User: A cysteine sits just past a cluster of arginines in one helix of this cAMP regulatory protein from Betaproteobacteria, and I have a nanobody design to go with it.

The target, possibly a single domain of the protein, is: METVRFLQQQPLFGGVGDAATQAIMQLMRPQEFAAGEVIVHEGDDGDSLFVICSGTVEVLKACPTAADPLGKRIAVLGVGDVFGEMELIDMQHRSASIRTLEPVRVLALDNGSLFRVYESDPPTFTLIVMNLARELSRRLRCIDDLAVRSPGTAAPATSD

The starting nanobody is: QVQLQESGGGLVQAGGSLRLSCAASEHSFSNYATGWFRQAPGKEREFVAAILRYDGSTYYADSVKGRFTISRDNAKRTQYLQMSSLKPEDTAVYYCAANGSLFGGVIFDNMDYWGQGTQVTVSS

Structure prediction before any mutation:
């Protein structure tokens, strides 16, 4: 199910036309994983994002009290979801581990391939960066809402 | 600004069935990853079931697989958790949750919107 239309439905490709999406898809690397495989480990160097084309994965964050050696499950992602987008831009250490819950296919886009989009099609590169910025803006507003709500609802005075 | 309201909780005998409903105040669930979580006294809130955003596929915690079914009716702005073969260990407050993130699925401790919960008590 790796079609131009599939990718265009993902927020990362919002506003990107057919030809541009196809060109970016040719720069992406298809990868397949069996159930229970770890696609990325927390702490590893990374430079790529992944678009899930089939199957589901779990996101695990190191936690001293967790029974799982990879930590606590903090999210489940499925078809169309993206992980690793921050490392695509800043190429920092992976912030969590990603493990498959069933057989999974992904499309991977690395930083070097994104730079090639910039070189050949700057308007499309701009759309992708704008789409990433929109997601980051949404996440910042969500964190602001949690900060206001969490301190007020969990104040020590109520748990005294 | 989605407000979620759970209903359908109550007392049920072991082996029985119960259907929980979650109504959204202003928006359909069509662009959301949605799910159910539960919290028993003295325990951390845990994932139960989810409907993922893109293709509506479902995912279940191992402890409820085969016994619970999640579904939704976007026209009624309602999602459902059909619980069957209930056990005393299913006793918990059940929460409806939704995540409008464009890049994410069900994020267990950080969903955008939560209901206030509905109590389910399963007697032996």
């Amino acid at each position: 199910m790796e079609t131009v239309r599939f990718l265009q439905q993902q927020p990362l490709f919002g506003g990107v036309g057919d030809a541009a999406t196809q060109a970016i898809m040719q720069l992406m690397r298809p990868q397949e994983f069996a159930a229970g495989e770890v696609i990325v480990h927390e702490g590893d160097d990374g430079d790529s994002l992944f678009v899930i084309c089939s199957g589901t994965v779990e996101v695990l964050k190191a936690c001293p009290t967790a029974a799982d050696p990879l930590g606590k499950r903090i999210a489940v992602l499925g078809v169309g979801d993206v992980f690793g987008e921050m490392e695509l831009i800043d190429m920092q250490h992976r912030s969590a581990s990603i493990r498959t819950l069933e057989p999974v296919r992904v499309l991977a886009l690395d930083n070097g391939s994104l730079f090639r989009v910039y070189e050949s099609d700057p308007p499309t590169f701009t759309l992708i960066v704008m789409n990433l910025a929109r997601e980051l803006s949404r996440r910042l507003r969500c964190i602001d809402d949690l900060a206001v709500r969490s301190p007020g609802t969990a104040a020590p005075a109520t748990s005294d | 600004q989605v407000q979620l309201q759970e209903s359908g909780g109550g007392l049920v005998q072991a082996g029985g069935s119960l259907r929980l409903s979650c109504a959204a105040s202003e928006h359909s669930f069509s662009n959301y990853a949605t799910g159910w979580f539960r919290q028993a006294p003295g325990k951390e809130r845990e994932f139960v079931a989810a409907i993922l955003r893109y293709d509506g596929s479902t995912y279940y915690a191992d402890s409820v697989k085969g016994r619970f079914t999640i579904s939704r009716d976007n026209a009624k702005r309602t999602q459902y958790l059909q619980m069957s073969s209930l056990k005393p260990e299913d006793t918990a407050v059940y929460y409806c949750a939704a995540n409008g993130s464009l890049f994410g699925g069900v994020i267990f401790d950080n969903m955008d919107y939560w209901g206030q919960g509905t109590q389910v008590t399963v007697s032996s």

How do they fit together?

Reply: The starting design has no reliably placed binding pose. All structures and binding effects here come from computational prediction, not from laboratory experiments. Numbering runs sequentially along each chain rather than by an antibody scheme, and each mutant is compared with the running best, initially the starting design.

User: What does p.Arg53Tyr/p.Asn110Lys do to the nanobody?

Reply: The pair is predicted to diminish binding. It trades a positive charge for an aromatic ring in CDR2 and adds a positive charge in CDR3. Neither design docks convincingly, and the effects of the two changes cannot be separated.

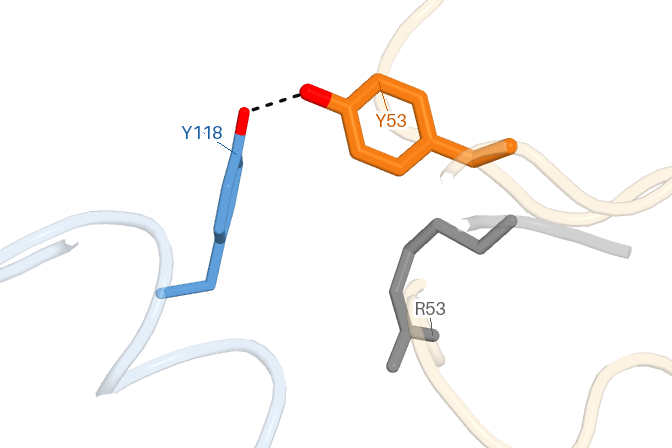
The p.Arg53Tyr change near target Tyr118, with the old binder overlaid on the new pose, the old side chain in gray, the new in orange and target residues in blue. Dashes in these pictures mark polar contacts in a single prediction; the description keeps to bonds found in a majority of the models.

User: And p.Phe108Ser, in CDR3?

Reply: This mutant is predicted to diminish binding. A large hydrophobic ring gives way to a small hydroxyl side chain. Losing packing surface could be the cost, though the pose is too uncertain to show it.

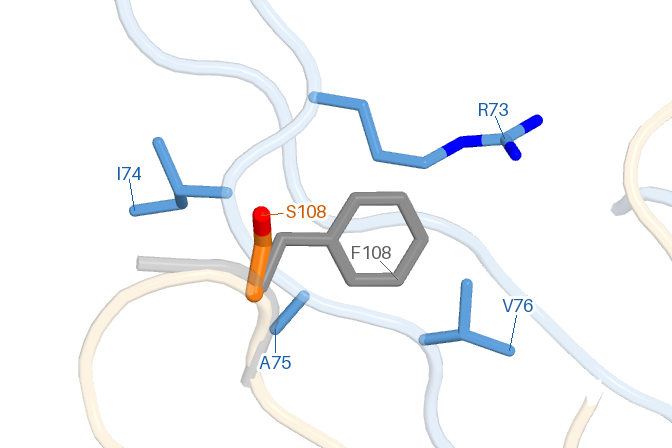
The p.Phe108Ser change beside target Arg73, Ile74, Ala75 and Val76.

User: What about p.Phe103Leu in the same loop?

Reply: Predicted binding stays about the same. Leucine keeps the hydrophobic character without the ring, but with both poses unsettled, that says little about what the position prefers. The change is not kept.

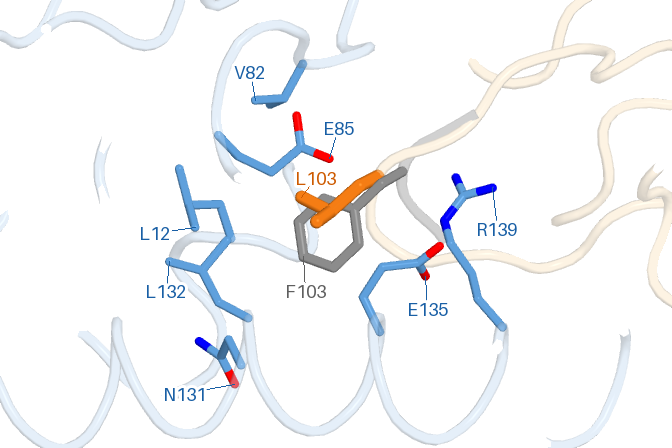
The p.Phe103Leu change among target Leu12, Val82, Leu132 and Glu135.

User: How does p.Arg53Asn fare?

Reply: It is predicted to diminish binding. This CDR2 side chain remains polar but becomes shorter and neutral. There are no dependable contacts to explain the drop.

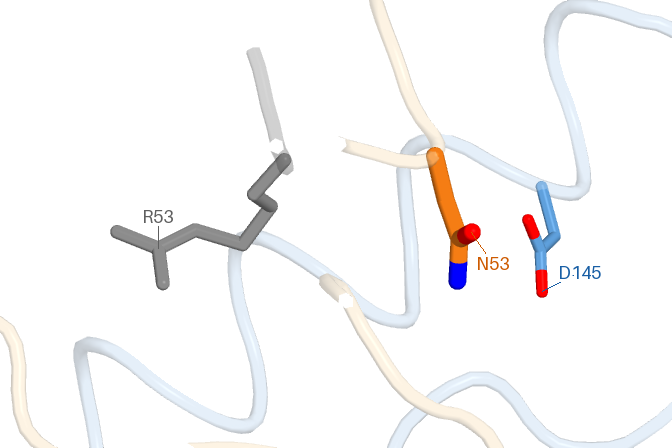
The p.Arg53Asn change near target Asp145, with the old binder overlaid on the new pose.

User: What happens with p.Gly104Asn?

Reply: Adding this amide to CDR3 is predicted to diminish binding. Asparagine can donate and accept hydrogen bonds where glycine has no side chain, yet the nanobody still finds no clear placement.

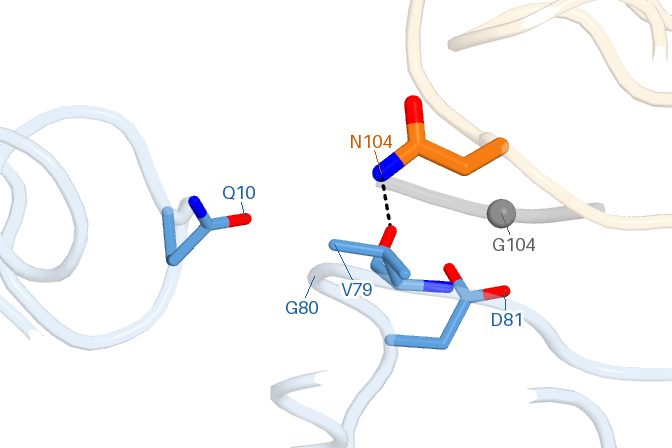
The p.Gly104Asn change near target Gln10, Val79, Gly80 and Asp81, with the old binder overlaid on the new pose.

User: And p.Val106Thr?

Reply: That change is predicted to diminish binding. Threonine keeps valine's branched shape but swaps a methyl for a hydroxyl. This CDR3 position may therefore prefer a nonpolar group, although no trustworthy pose confirms it.

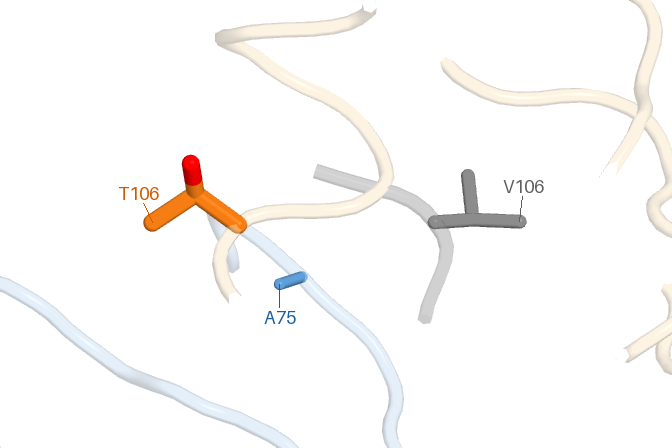
The p.Val106Thr change near target Ala75, with the old binder overlaid on the new pose.

User: What does reversing a charge with p.Arg53Glu do?

Reply: The reversal is predicted to diminish binding, with the docking still unresolved. Since asparagine and the tyrosine-containing pair also lose ground, arginine's reach or positive charge may be useful here.

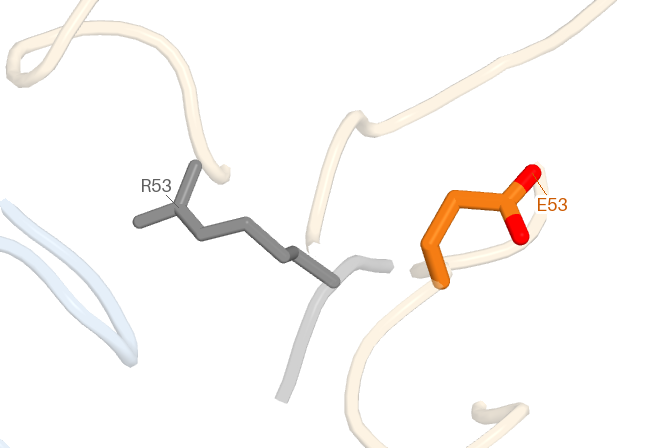
The p.Arg53Glu change, with the old binder overlaid on the new pose and no target residue close enough to draw.

User: How about p.Ser101Lys/p.Ile107Asn?

Reply: Together they are predicted to diminish binding. CDR3 gains a long, positively charged side chain and exchanges a hydrophobic one for an amide. Either could be responsible, and the uncertain pose cannot tell us which.

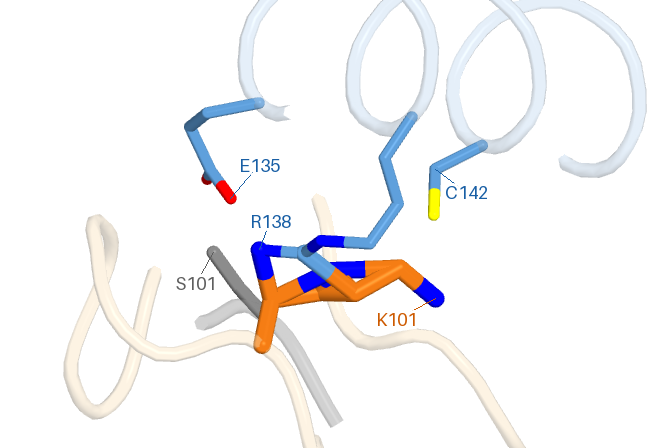
The p.Ser101Lys change beside target Glu135, Arg138 and Cys142.

User: What is the effect of p.Gly105Leu?

Reply: Leucine here is predicted to diminish binding. Glycine takes little room and permits backbone turns that other residues resist, so bulk might crowd or strain CDR3. Without a settled pose, that is only an inference.

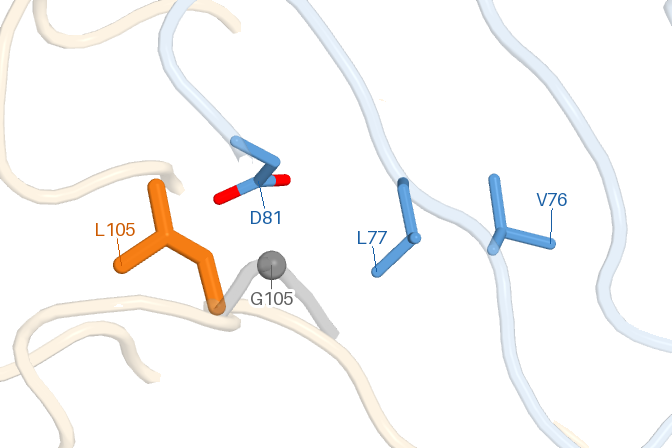
The p.Gly105Leu change beside target Val76, Leu77 and Asp81.

User: And p.Asn110Gln?

Reply: It is predicted to leave binding essentially unchanged. The same amide sits one carbon farther from the CDR3 backbone, and the placement remains doubtful. The starting design is still the running best.

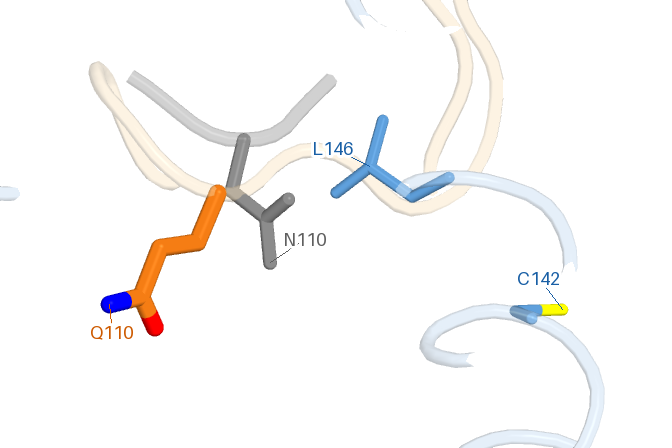
The p.Asn110Gln change near target Cys142 and Leu146.

User: What does p.Gly104His do?

Reply: It is predicted to boost binding, and this mutant becomes the running best. Where the glycine design has no dependable contacts, a defined pose now appears. The nanobody's His104 hydrogen-bonds to target Glu85, Arg139 and the backbone of Val82, and also packs against Arg139.

Histidine's ring can both donate and accept hydrogen bonds, which suits a patch with acidic and basic neighbors, and its flat face can lie against an arginine. Because asparagine fares poorly here, the ring's size and geometry probably matter beyond polarity alone.

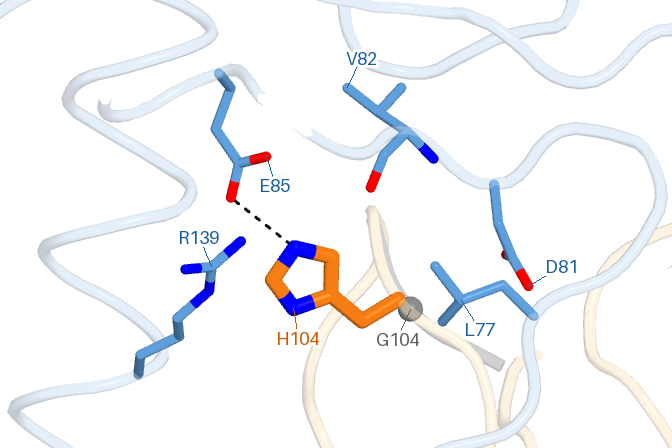
The p.Gly104His change among target Leu77, Asp81, Val82, Glu85 and Arg139.

User: On that background, what about p.Ile107Tyr?

Reply: This mutant is predicted to diminish binding. The nanobody's Ile107 only grazes target Ile74 and Ala75, while tyrosine packs against Ala75, and nanobody Leu52 gains contact with target Val76. However, nanobody Phe103 loses its packing on target Pro11, and the backbone of nanobody Gly105 loses its hydrogen bond to target Asp81. Accommodating the ring seems to disturb the rest of CDR3, so isoleucine stays.

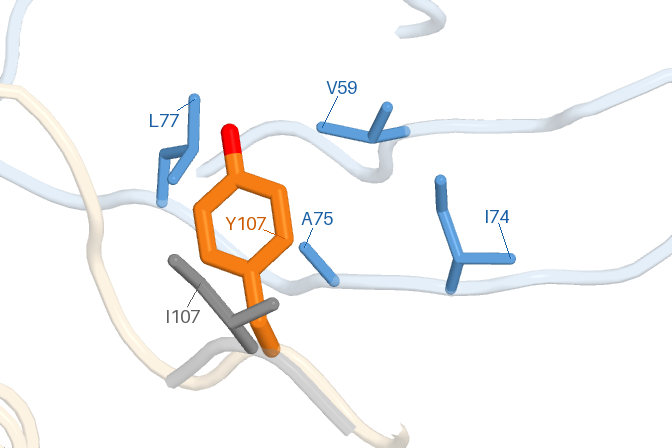
The p.Ile107Tyr change beside target Val59, Ile74, Ala75 and Leu77.

User: What comes of p.Tyr59Pro/p.Leu102Gly?

Reply: The pair is predicted to boost binding greatly, and both changes join His104 in the running best. In CDR2, Tyr59 hydrogen-bonds to target Arg73 and packs on target Val76 and Leu101, whereas proline keeps only the Val76 contact. In CDR3, Leu102 packs on target Pro11 and Arg138 and makes a backbone hydrogen bond to Glu135, whereas glycine just brushes those residues.

Elsewhere, nanobody Phe47 now packs on target Val76, nanobody Leu52 meets target Leu77, and the backbone of nanobody Phe103 bonds to target Glu135. The nanobody also gives up hydrogen bonds from its Arg53 to the target's Gly80 backbone and from its Ser101 to Glu135, along with the packing of its Asp112 on Cys142.

Contacts alone do not account for so large a gain. Smaller side chains may let the nanobody settle better against the target's strands, but neither change can be credited individually.

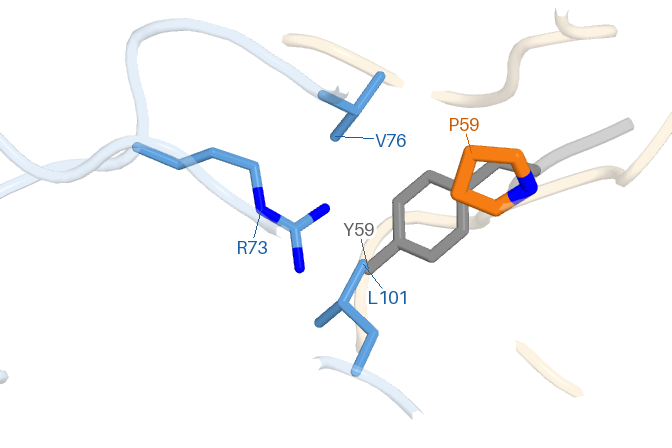
The p.Tyr59Pro change beside target Arg73, Val76 and Leu101.

User: And p.Gly102Ala/p.Ile107Leu from there?

Reply: These changes are predicted to diminish binding, so neither is kept. Nanobody Ala102 packs on target Pro11, which glycine only skims. At position 107, isoleucine's packing on target Ala75 gives way to leucine's glancing contacts with Ile74, Ala75, Leu77 and Arg139.

Nanobody Phe103 also loses its backbone hydrogen bonds to target Val82 and Glu135, and His104 loses its bond to the Val82 backbone. The loop appears to shift out of register, though either change could cause that.

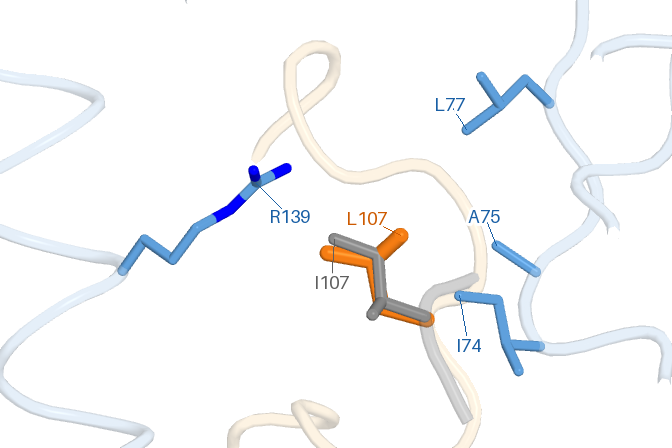
The p.Ile107Leu change beside target Ile74, Ala75, Leu77 and Arg139.

User: What does p.Ile107Tyr do with Pro59 and Gly102 in place?

Reply: Here it is predicted to boost binding, and it enters the running best. Isoleucine packs only on target Ala75, while tyrosine also reaches Leu77 and Arg139, bridging a strand and a helix. Its broad ring suits both the nonpolar residues and arginine's long side chain. Nanobody His104 loses its hydrogen bond to the target's Val82 backbone, but Phe103 and Gly105 keep their contacts this time.

The same change thus has opposite predicted effects in two backgrounds. Pro59, Gly102 or both probably position the loop so that the ring fits.

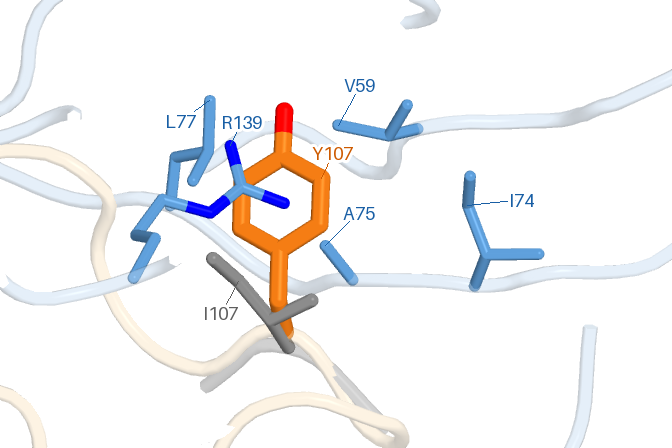
The p.Ile107Tyr change among target Val59, Ile74, Ala75, Leu77 and Arg139.

User: Which design comes out best overall?

Reply: The one carrying p.Tyr59Pro/p.Leu102Gly/p.Gly104His/p.Ile107Tyr. It is predicted to bind far better than the starting design, with a confidently modelled interface.

Its sequence is: QVQLQESGGGLVQAGGSLRLSCAASEHSFSNYATGWFRQAPGKEREFVAAILRYDGSTPYADSVKGRFTISRDNAKRTQYLQMSSLKPEDTAVYYCAANGSGFHGVYFDNMDYWGQGTQVTVSS

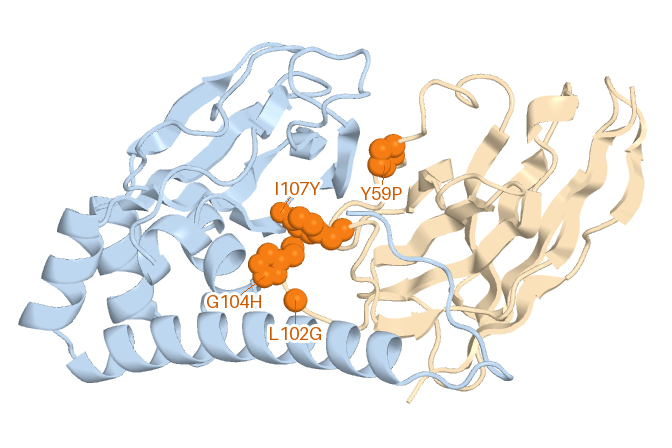
The whole final complex, with the target in pale blue, the nanobody in pale orange and side chains that differ from the start as orange spheres.

User: So what does this target want from a binder?

Reply: The predictions favor a CDR3 that pairs with the target's strands and reaches across to the neighboring helices. Nanobody Phe103, Val106 and Phe108 make backbone-to-backbone hydrogen bonds with target Val82, Val76 and Ile74, respectively. Their hydrophobic side chains add packing, with Phe103 among target Pro11, Leu12, Val82 and Leu132, and Phe108 along Arg73 through Val76.

Position 104 favors histidine, which in the final model hydrogen-bonds to target Glu85 and Glu135 and rests against Arg139. Position 105 favors glycine, whose backbone bonds to target Asp81. Tyrosine suits position 107, but only alongside the smaller Pro59 and Gly102, which are supported as a pair.

Around this core, nanobody Phe47 and Pro59 cover target Val76, and nanobody Arg53 and Tyr54 hydrogen-bond to target Gln10 and Gln9. Nanobody Asn110 packs on the helix's Cys142. Acidic nanobody residues Glu44 and Asp112 form salt bridges with target Lys72 and Arg138, though no mutant tests them.

The predictions disfavor replacing Arg53, putting small polar side chains at 106 or 108, using asparagine at 104 and adding bulk at 105, although those comparisons rest on uncertain poses. They also disfavor gaining side-chain packing at the expense of the hydrogen bonds made by the CDR3 backbone.